# Design review: a nanobody against a bacterial putative restriction endonuclease domain-containing protein

The surface this nanobody covered on its target, a bacterial putative restriction endonuclease domain-containing protein, consisted mostly of loops, with a few helix and strand residues among them. It mixed charged side chains with prolines, glycines and leucines. All structures and binding changes described here came from computation, and none was observed experimentally.

Target sequence: MAFALHEARAMGRSSAMTVRRPPETRSTERNAPSVEAAFQAAPEVMVAEILEGELHLSPRPARPHANVYANLSILLGRPFKFGEDGPGGWVLLAEPELHLGPRPDKVVPDLAGWRRERLPQAVGGADAPAHYALAPDWACEILSQSTRRLDQGPKMRIYAREGVGHLWHVDPIARTLDLFRLAQGDWLRVERFTGEGRVRVEPFDAIELDMALLWSE

Starting nanobody: EVQLVESGGGVVQPGGSLRLSCAASGFTLGFINMYWYRQAAGIERELIASIAYNGLINYVDSVKGRFTISRDNSENTMYLQMNSLRAEDTGLYYCTAPGPAGFSQITEDGDAYWGQGTLVTVSS

A model of the two together, with the target as the first chain:
Amino acid sequence: MAFALHEARAMGRSSAMTVRRPPETRSTERNAPSVEAAFQAAPEVMVAEILEGELHLSPRPARPHANVYANLSILLGRPFKFGEDGPGGWVLLAEPELHLGPRPDKVVPDLAGWRRERLPQAVGGADAPAHYALAPDWACEILSQSTRRLDQGPKMRIYAREGVGHLWHVDPIARTLDLFRLAQGDWLRVERFTGEGRVRVEPFDAIELDMALLWSE
Amino acid sequence: EVQLVESGGGVVQPGGSLRLSCAASGFTLGFINMYWYRQAAGIERELIASIAYNGLINYVDSVKGRFTISRDNSENTMYLQMNSLRAEDTGLYYCTAPGPAGFSQITEDGDAYWGQGTLVTVSS
Repeated sequence: MAFALHEARAMGRSSAMTVRRPPETRSTERNAPSVEAAFQAAPEVMVAEILEGELHLSPRPARPHANVYANLSILLGRPFKFGEDGPGGWVLLAEPELHLGPRPDKVVPDLAGWRRERLPQAVGGADAPAHYALAPDWACEILSQSTRRLDQGPKMRIYAREGVGHLWHVDPIARTLDLFRLAQGDWLRVERFTGEGRVRVEPFDAIELDMALLWSE
Repeated sequence: EVQLVESGGGVVQPGGSLRLSCAASGFTLGFINMYWYRQAAGIERELIASIAYNGLINYVDSVKGRFTISRDNSENTMYLQMNSLRAEDTGLYYCTAPGPAGFSQITEDGDAYWGQGTLVTVSS
């Protein structure tokens, strides 16, 4: 409702490759064994996700996506992950594999963040887990032609179900940042930021985000 | 060891009420999402209510306004208050949570823990 940015459908064959889920299994709240097997067998050059019971394979992103990804990591990492010239208090991870809900949905946001008190263990050591079962407080999808329909469709539904408080969609081609806030189970698009100005974007509004740097090579 | 134990099921007449409990051990509730599912005979399990770590609550339309999910972190227990029960609410009720507390565990079974279920029968 609040996120009327509906994807046409999760199965709407974008440039990402989709494996069709079998129509029935014994545990429909669980992924079909064939979907799980295909997930495990996914080529390393692809990003594999299980969204609403269906396998999706997406190509590695092109240079504009990778550039924004790196810039955003730098711009947010110092003030929020490390607390330098900012409040700290966050664990920020790049491309974490999330296992959300009891099926589970297996989702790989470009970036995700948790308030540090929710993740008391260090995440970068030898004991770091292969995936994360706790819903993040913030997720960011850097849009590409091949993944846009997933990011604007099933992934938004999954994040809303799991209580992700804030979601960003960053479009490196259009040079926009859409801020979504979860309100009463639905996404409210709070604002679309455009251009190269300095902006404050929840939940990281303790700093001004320099959008010129976000797009910079 | 992580365990989820449902209780509070029983037989009630249409229009009646029941309160289900889901007692958790082996992890702390305050940082995780929790869910109620139900399964009628011959039908697949369906999600009916969820409570997120941040207090966000969701219900499916068929139970909205009649069921109330809540959580008591001091008792490490989630509840489902079911009012105005209908025959269609008959089934096994399960609670579920993500895998072990923290991020060091991987399970083959989709990284979720399930209780054994508690039976609710609504019959005239």

Numbering is sequential along each chain and follows no antibody scheme. Initially, binder Asn33 and Tyr35 in CDR1 hydrogen-bonded to target Glu162, while CDR2 reached from target Arg118 and Asp137 to Leu182 and Gly185. Framework and CDR3 residues gathered around target Pro102, Glu29 and Arg30. Each candidate carried substitutions in the template, the best binder up to that point.

## CDR2 and CDR3 contacts

The predicted effect of L56K, S104G and D111N on binding was strongly unfavorable. In the template, binder Leu56 lay against target Leu182 and Gly185, binder Ser104 grazed target Pro129, and binder Asp111 hydrogen-bonded to target His99. The candidate could not be placed reliably, so the responsible substitution remained unknown.

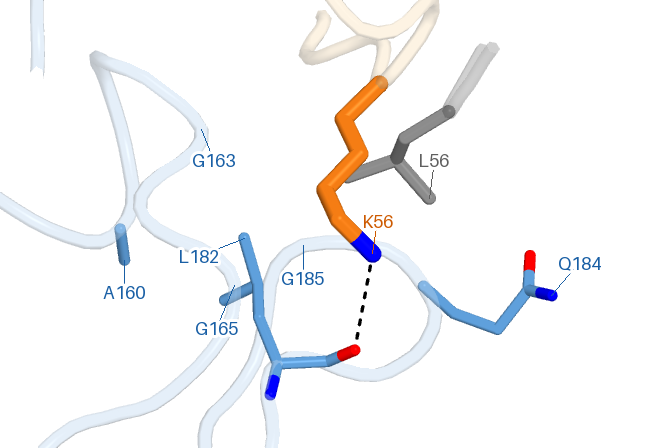
L56K near target Leu182 and Gly185, with the old side chain gray, the new one orange and target residues blue. Here and below, any dashes link polar atoms that lie close in one sampled model; a bond that most other predictions lack is treated as absent in the text.

Modelling placed A52R far below the template. Binder Ala52 had sat just within reach of target Glu162 and Gly163, and with arginine no dependable pose emerged. There was probably too little room for a long side chain, despite the nearby negative charge.

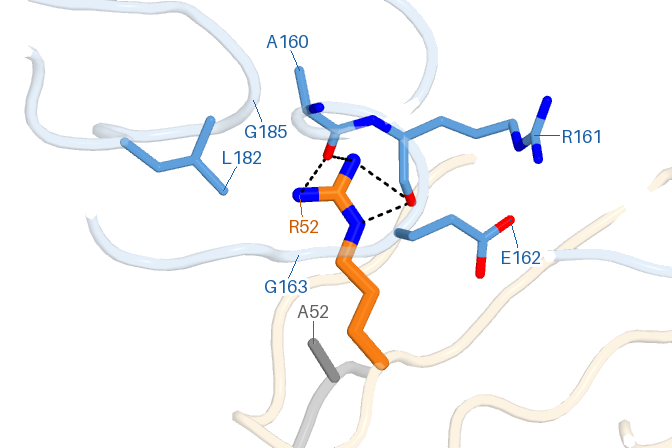
A52R beside target Arg161, Glu162 and Gly163.

Introduced together, L56N and G110D improved the predicted affinity. Binder Asn56 kept the contact with target Leu182, added one with Gly163, and hydrogen-bonded to the target backbone at Ala160 and Gly185. Its amide, close to leucine in size, seemed suited to this exposed main chain. Binder Asp110 made a backbone hydrogen bond with target Arg30, where glycine had only brushed target Pro104. The pose shifted, and binder Phe31 lost its packing against target Arg118. Either substitution could have helped, and both entered the template.

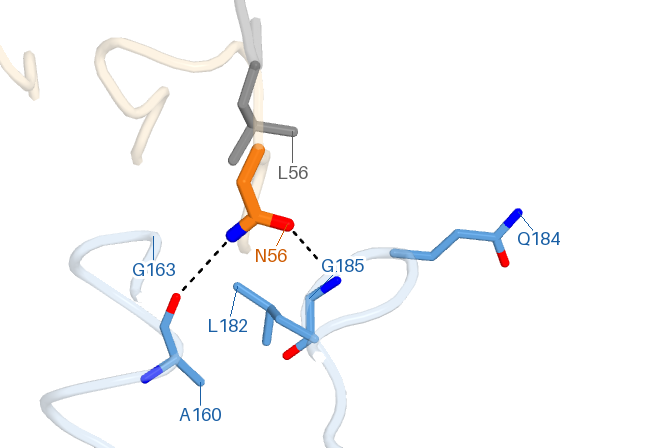
L56N among target Ala160, Gly163, Leu182 and Gly185.

In a word, the prediction for I57A, G102P and S104G was better. All three positions made marginal contact at most, before and after, although binder Phe31 regained target Arg118 as the pose moved. Proline and glycine may have reshaped CDR3, but direct contacts explained little. All three were carried forward.

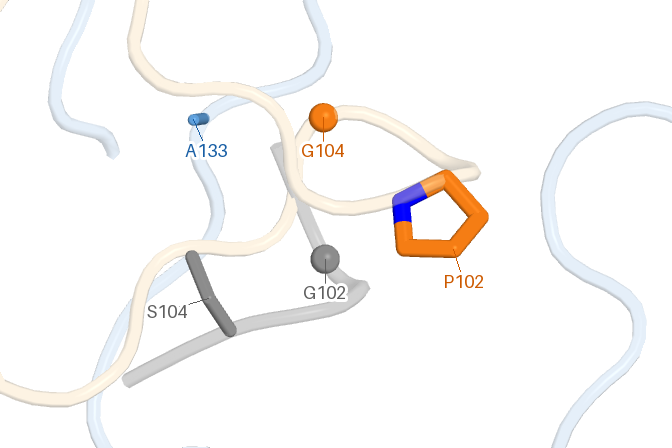
G102P and S104G near target Ala133, with the old binder laid onto the new pose.

For N54R, I106A and A112S, the computed effect on binding was highly unfavorable. Binder Arg54 rested on target Gly163 and Gly165 without the hydrogen bond that asparagine had made to the Gly163 backbone. Binder Ser112 lost alanine's packing on target Pro102, and binder Ala106 lost a faint contact with target Ala133. The nanobody also adopted a different pose, which made these losses hard to weigh.

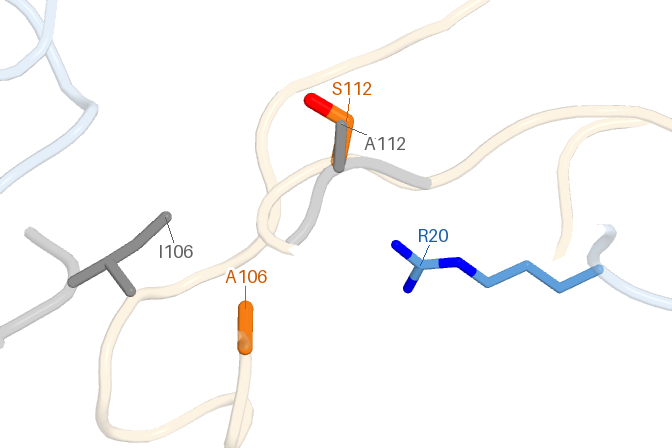
I106A and A112S with target Arg20, the old binder superposed on the new pose.

## The tyrosines facing target Glu162 and Asp137

Y35N with Y53Q ranked far below the template in predicted binding. Binder Tyr35 had packed against target Gly101, Pro102 and Glu162, hydrogen-bonding to the last. Binder Tyr53 had lain against target Arg118 and bonded to both it and Asp137. Smaller amides presumably could not supply the same reach and ring surface, though there was no reliable pose to inspect.

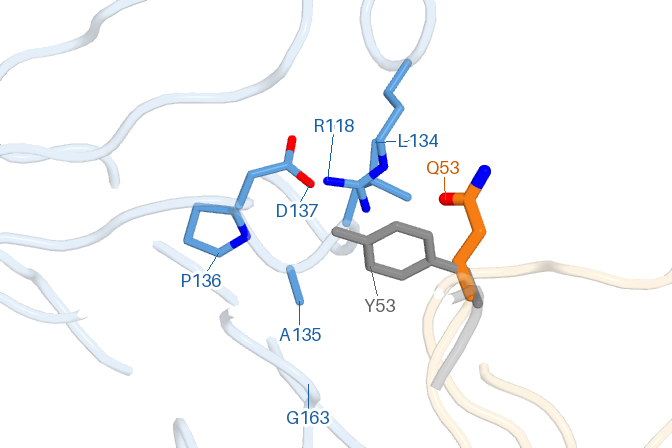
Y53Q laid onto the earlier pose, near target Arg118, Leu134 and Asp137.

## CDR3 and the end of CDR2

With I106R and T107L in the binder, expected affinity was about the same, and the template was kept. Binder Arg106 lost isoleucine's light touch on target Ala133, while Leu107, like threonine before it, only skimmed the target around His131. A salt bridge appeared between binder Lys64 and target Asp186, without net benefit.

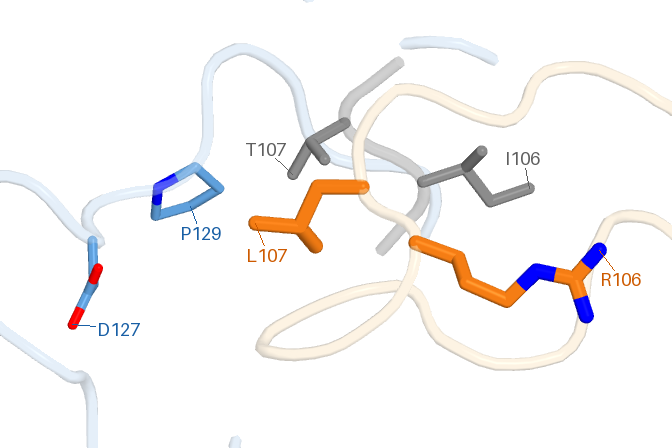
I106R and T107L near target Asp127 and Pro129, with the old binder laid onto the new pose.

The computed verdict on N58Y with I106A was better. Binder Asn58 had contacted only target Arg161, whereas the tyrosine spread across Ala160, Arg161 and Gly185. Binder Ala106 settled against target Pro129. Elsewhere, binder Ala57 gained a main-chain hydrogen bond with target Gly185, binder Lys64 paired with target Asp186, and binder Glu44 met target Thr28. The ring's broader coverage was a plausible but unproven cause, and both substitutions joined the template.

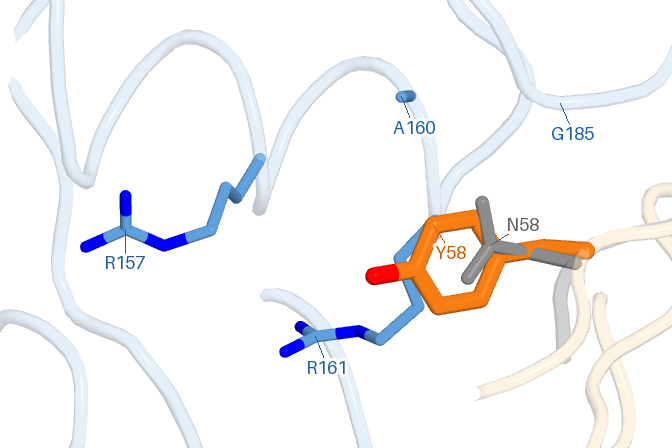
N58Y against target Ala160, Arg161 and Gly185.

Y53K, Y58D and G104W had a strongly unfavorable effect on modelled binding, and no trustworthy pose resulted. The candidate gave up the rings that covered target Arg118 and Arg161. It also put a bulky tryptophan where glycine had lightly touched target Gln121, Pro129, His131 and Tyr132. Any of these could have done the damage.

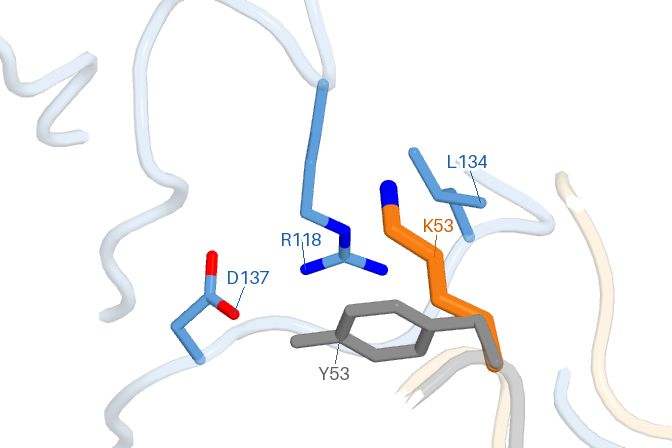
Y53K laid onto the earlier pose, beside target Arg118, Leu134 and Asp137.

The calculation put G99P above the template. Neither glycine nor proline at this position held a steady contact with the target. Further along CDR3, however, binder Phe103 gained packing on target Pro129 and Tyr132, and binder Gly104 made a main-chain hydrogen bond with target Ala130. Proline probably helped indirectly, by restricting the loop's shape. Although binder Glu44, Ala106 and Asp110 each lost a packing contact, this candidate became the template.

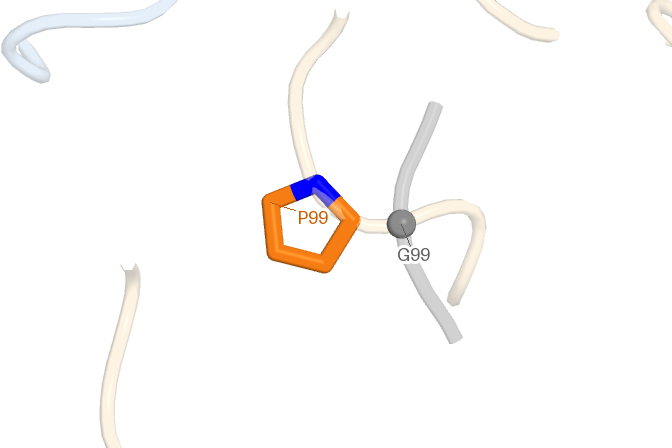
G99P, with no target residue close enough to be drawn.

## Around target Glu162 and Gly163

Introducing Y35W, N56S and G104T severely compromised the predicted affinity. Binder Trp35 kept most of tyrosine's contacts, including the hydrogen bond to target Glu162. The shorter binder Ser56 lost the bonds to target Ala160 and Gly185, and binder Thr104 lost glycine's main-chain bonds to target Ala130 and His131. These losses offered a likely explanation, though binder Tyr53 and Tyr58 also shed contacts.

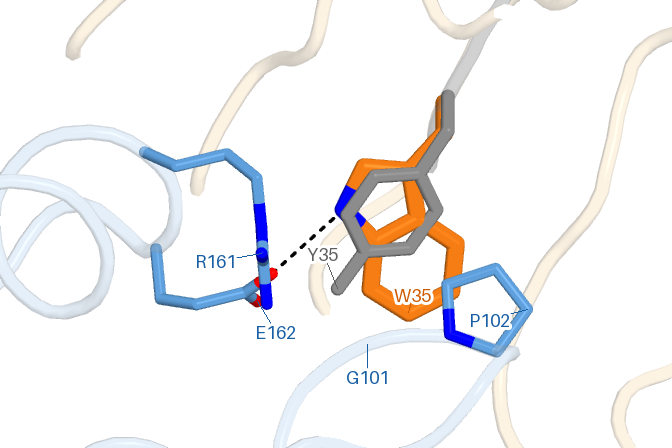
Y35W among target Gly101, Pro102, Arg161 and Glu162.

Put briefly, N54Y with T96L was predicted to be far worse. Both sites kept their contacts, with binder Tyr54 bonding to the backbone of target Gly163 and binder Leu96 resting on target Pro102. The larger side chains may instead have displaced their neighbors: binder Tyr35 came away from target Gly101 and Pro102, and binder Tyr53 lost its hydrogen bond to target Arg118.

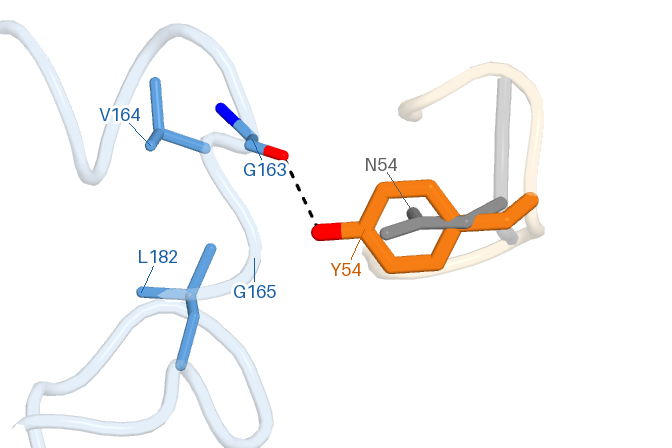
N54Y near target Gly163, Gly165 and Leu182, with the old binder laid onto the new pose.

The modelled effect of A52H and N56H on binding was very unfavorable. Binder His52 pressed on target Gly163, which alanine had only grazed, and binder Asn54 lost its hydrogen bond there. Binder His56 still met target Leu182 but made neither of asparagine's bonds to the backbone. As with A52R, crowding seemed likely.

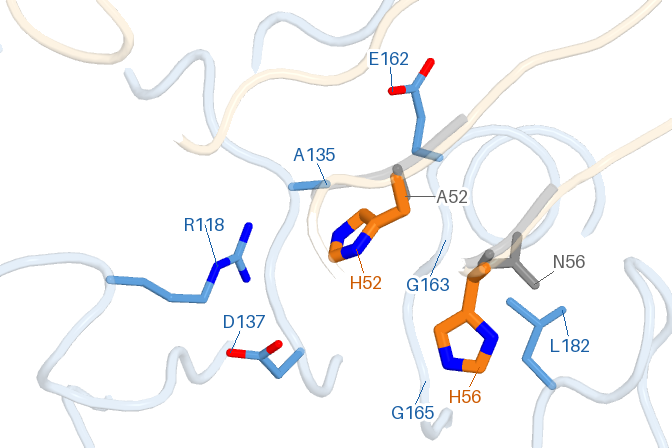
N56H and A52H around target Glu162, Gly163 and Leu182.

## The patch at target Arg161 and the flanks of CDR3

Y58N with D110P fell below the template in predicted binding. Binder Asn58 kept target Arg161 and hydrogen-bonded to the Gly185 backbone, but covered less surface than tyrosine, and binder Ala57 lost its own bond to that glycine. Binder Pro110 gave up aspartate's hydrogen bond to target His99 and its packing on target Pro104.

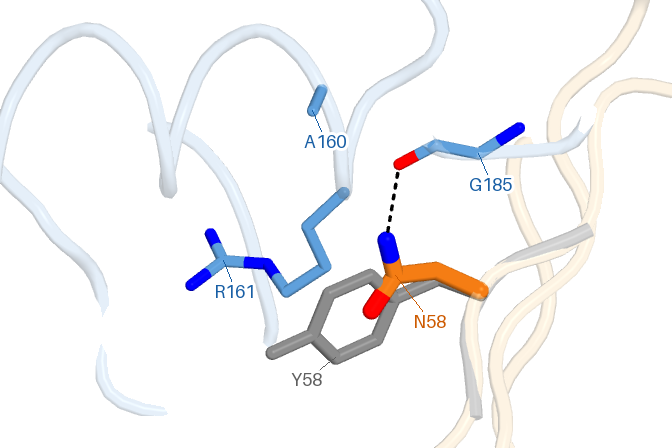
Y58N near target Ala160, Arg161 and Gly185, with the old binder laid onto the new pose.

Built into the binder, Y58N, A106I and D110G reduced the expected affinity. Binder Asn58 again covered less than the ring had, and binder Gly110 made none of aspartate's contacts. Binder Ile106 merely exchanged faint contacts with target Gln40 and Ala130 for one with Ala133, while binder Phe103 left target Pro129.

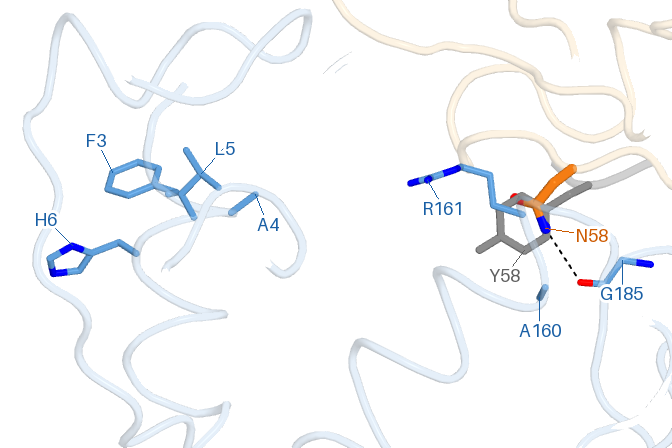
Y58N with target Ala160, Arg161, Gly185 and the stretch from Phe3 to His6.

For Y58N and A106I without further changes, the prediction in a word was worse, even with binder Asp110 retained. Binder Ile106 packed against target Ala130, but the tyrosine's broad contact was gone. So were the salt bridge from binder Lys64 and the main-chain bonds of binder Ala57 and Pro102. Losing the ring was the likeliest shared cause in the candidates carrying Y58N, though it was never tested alone.

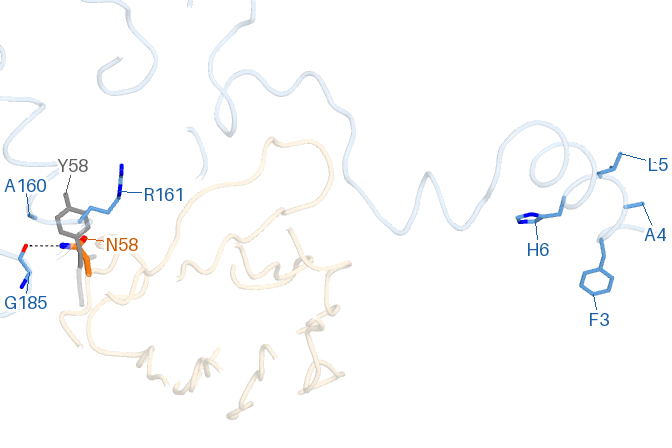
Y58N beside target Ala160, Arg161 and Gly185, with target Phe3 to His6 also drawn.

## The whole interface

The best design was the template established by G99P. It carried L56N, I57A, N58Y, G99P, G102P, S104G, I106A and G110D, had a confidently modelled interface, and was predicted to bind far better than the starting nanobody.

Final nanobody: EVQLVESGGGVVQPGGSLRLSCAASGFTLGFINMYWYRQAAGIERELIASIAYNGNAYYVDSVKGRFTISRDNSENTMYLQMNSLRAEDTGLYYCTAPPPAPFGQATEDDDAYWGQGTLVTVSS

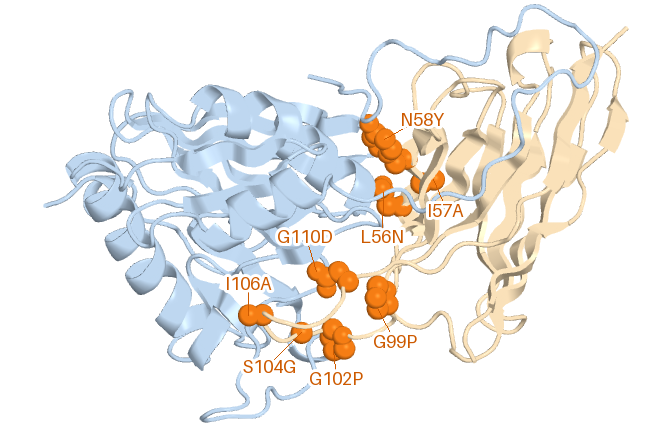
The final complex, with the target pale blue, the binder pale orange and side chains that differ from the start as orange spheres.

The predictions favored a binder that hydrogen-bonded to this target's exposed backbone and laid aromatic rings beside it. Binder Asn33 and Tyr35 held target Glu162, and binder Tyr53 spanned target Arg118 and Asp137. In the rest of CDR2, the preferred pattern was a small residue at 52, asparagines at 54 and 56, and tyrosine at 58.

In CDR3, the favored loop had prolines at 99 and 102, phenylalanine at 103 and glycine at 104, lying along the target from Pro129 to Leu134. Binder aspartates at 109 to 111 faced target Arg30 and His99. The predictions disfavored added bulk at binder positions 52, 54 and 104, and replacing the tyrosines at 35, 53 or 58 with amides or charged residues. Only A52R and G99P were tested singly, so the other preferences rested on combined substitutions and modelled contacts.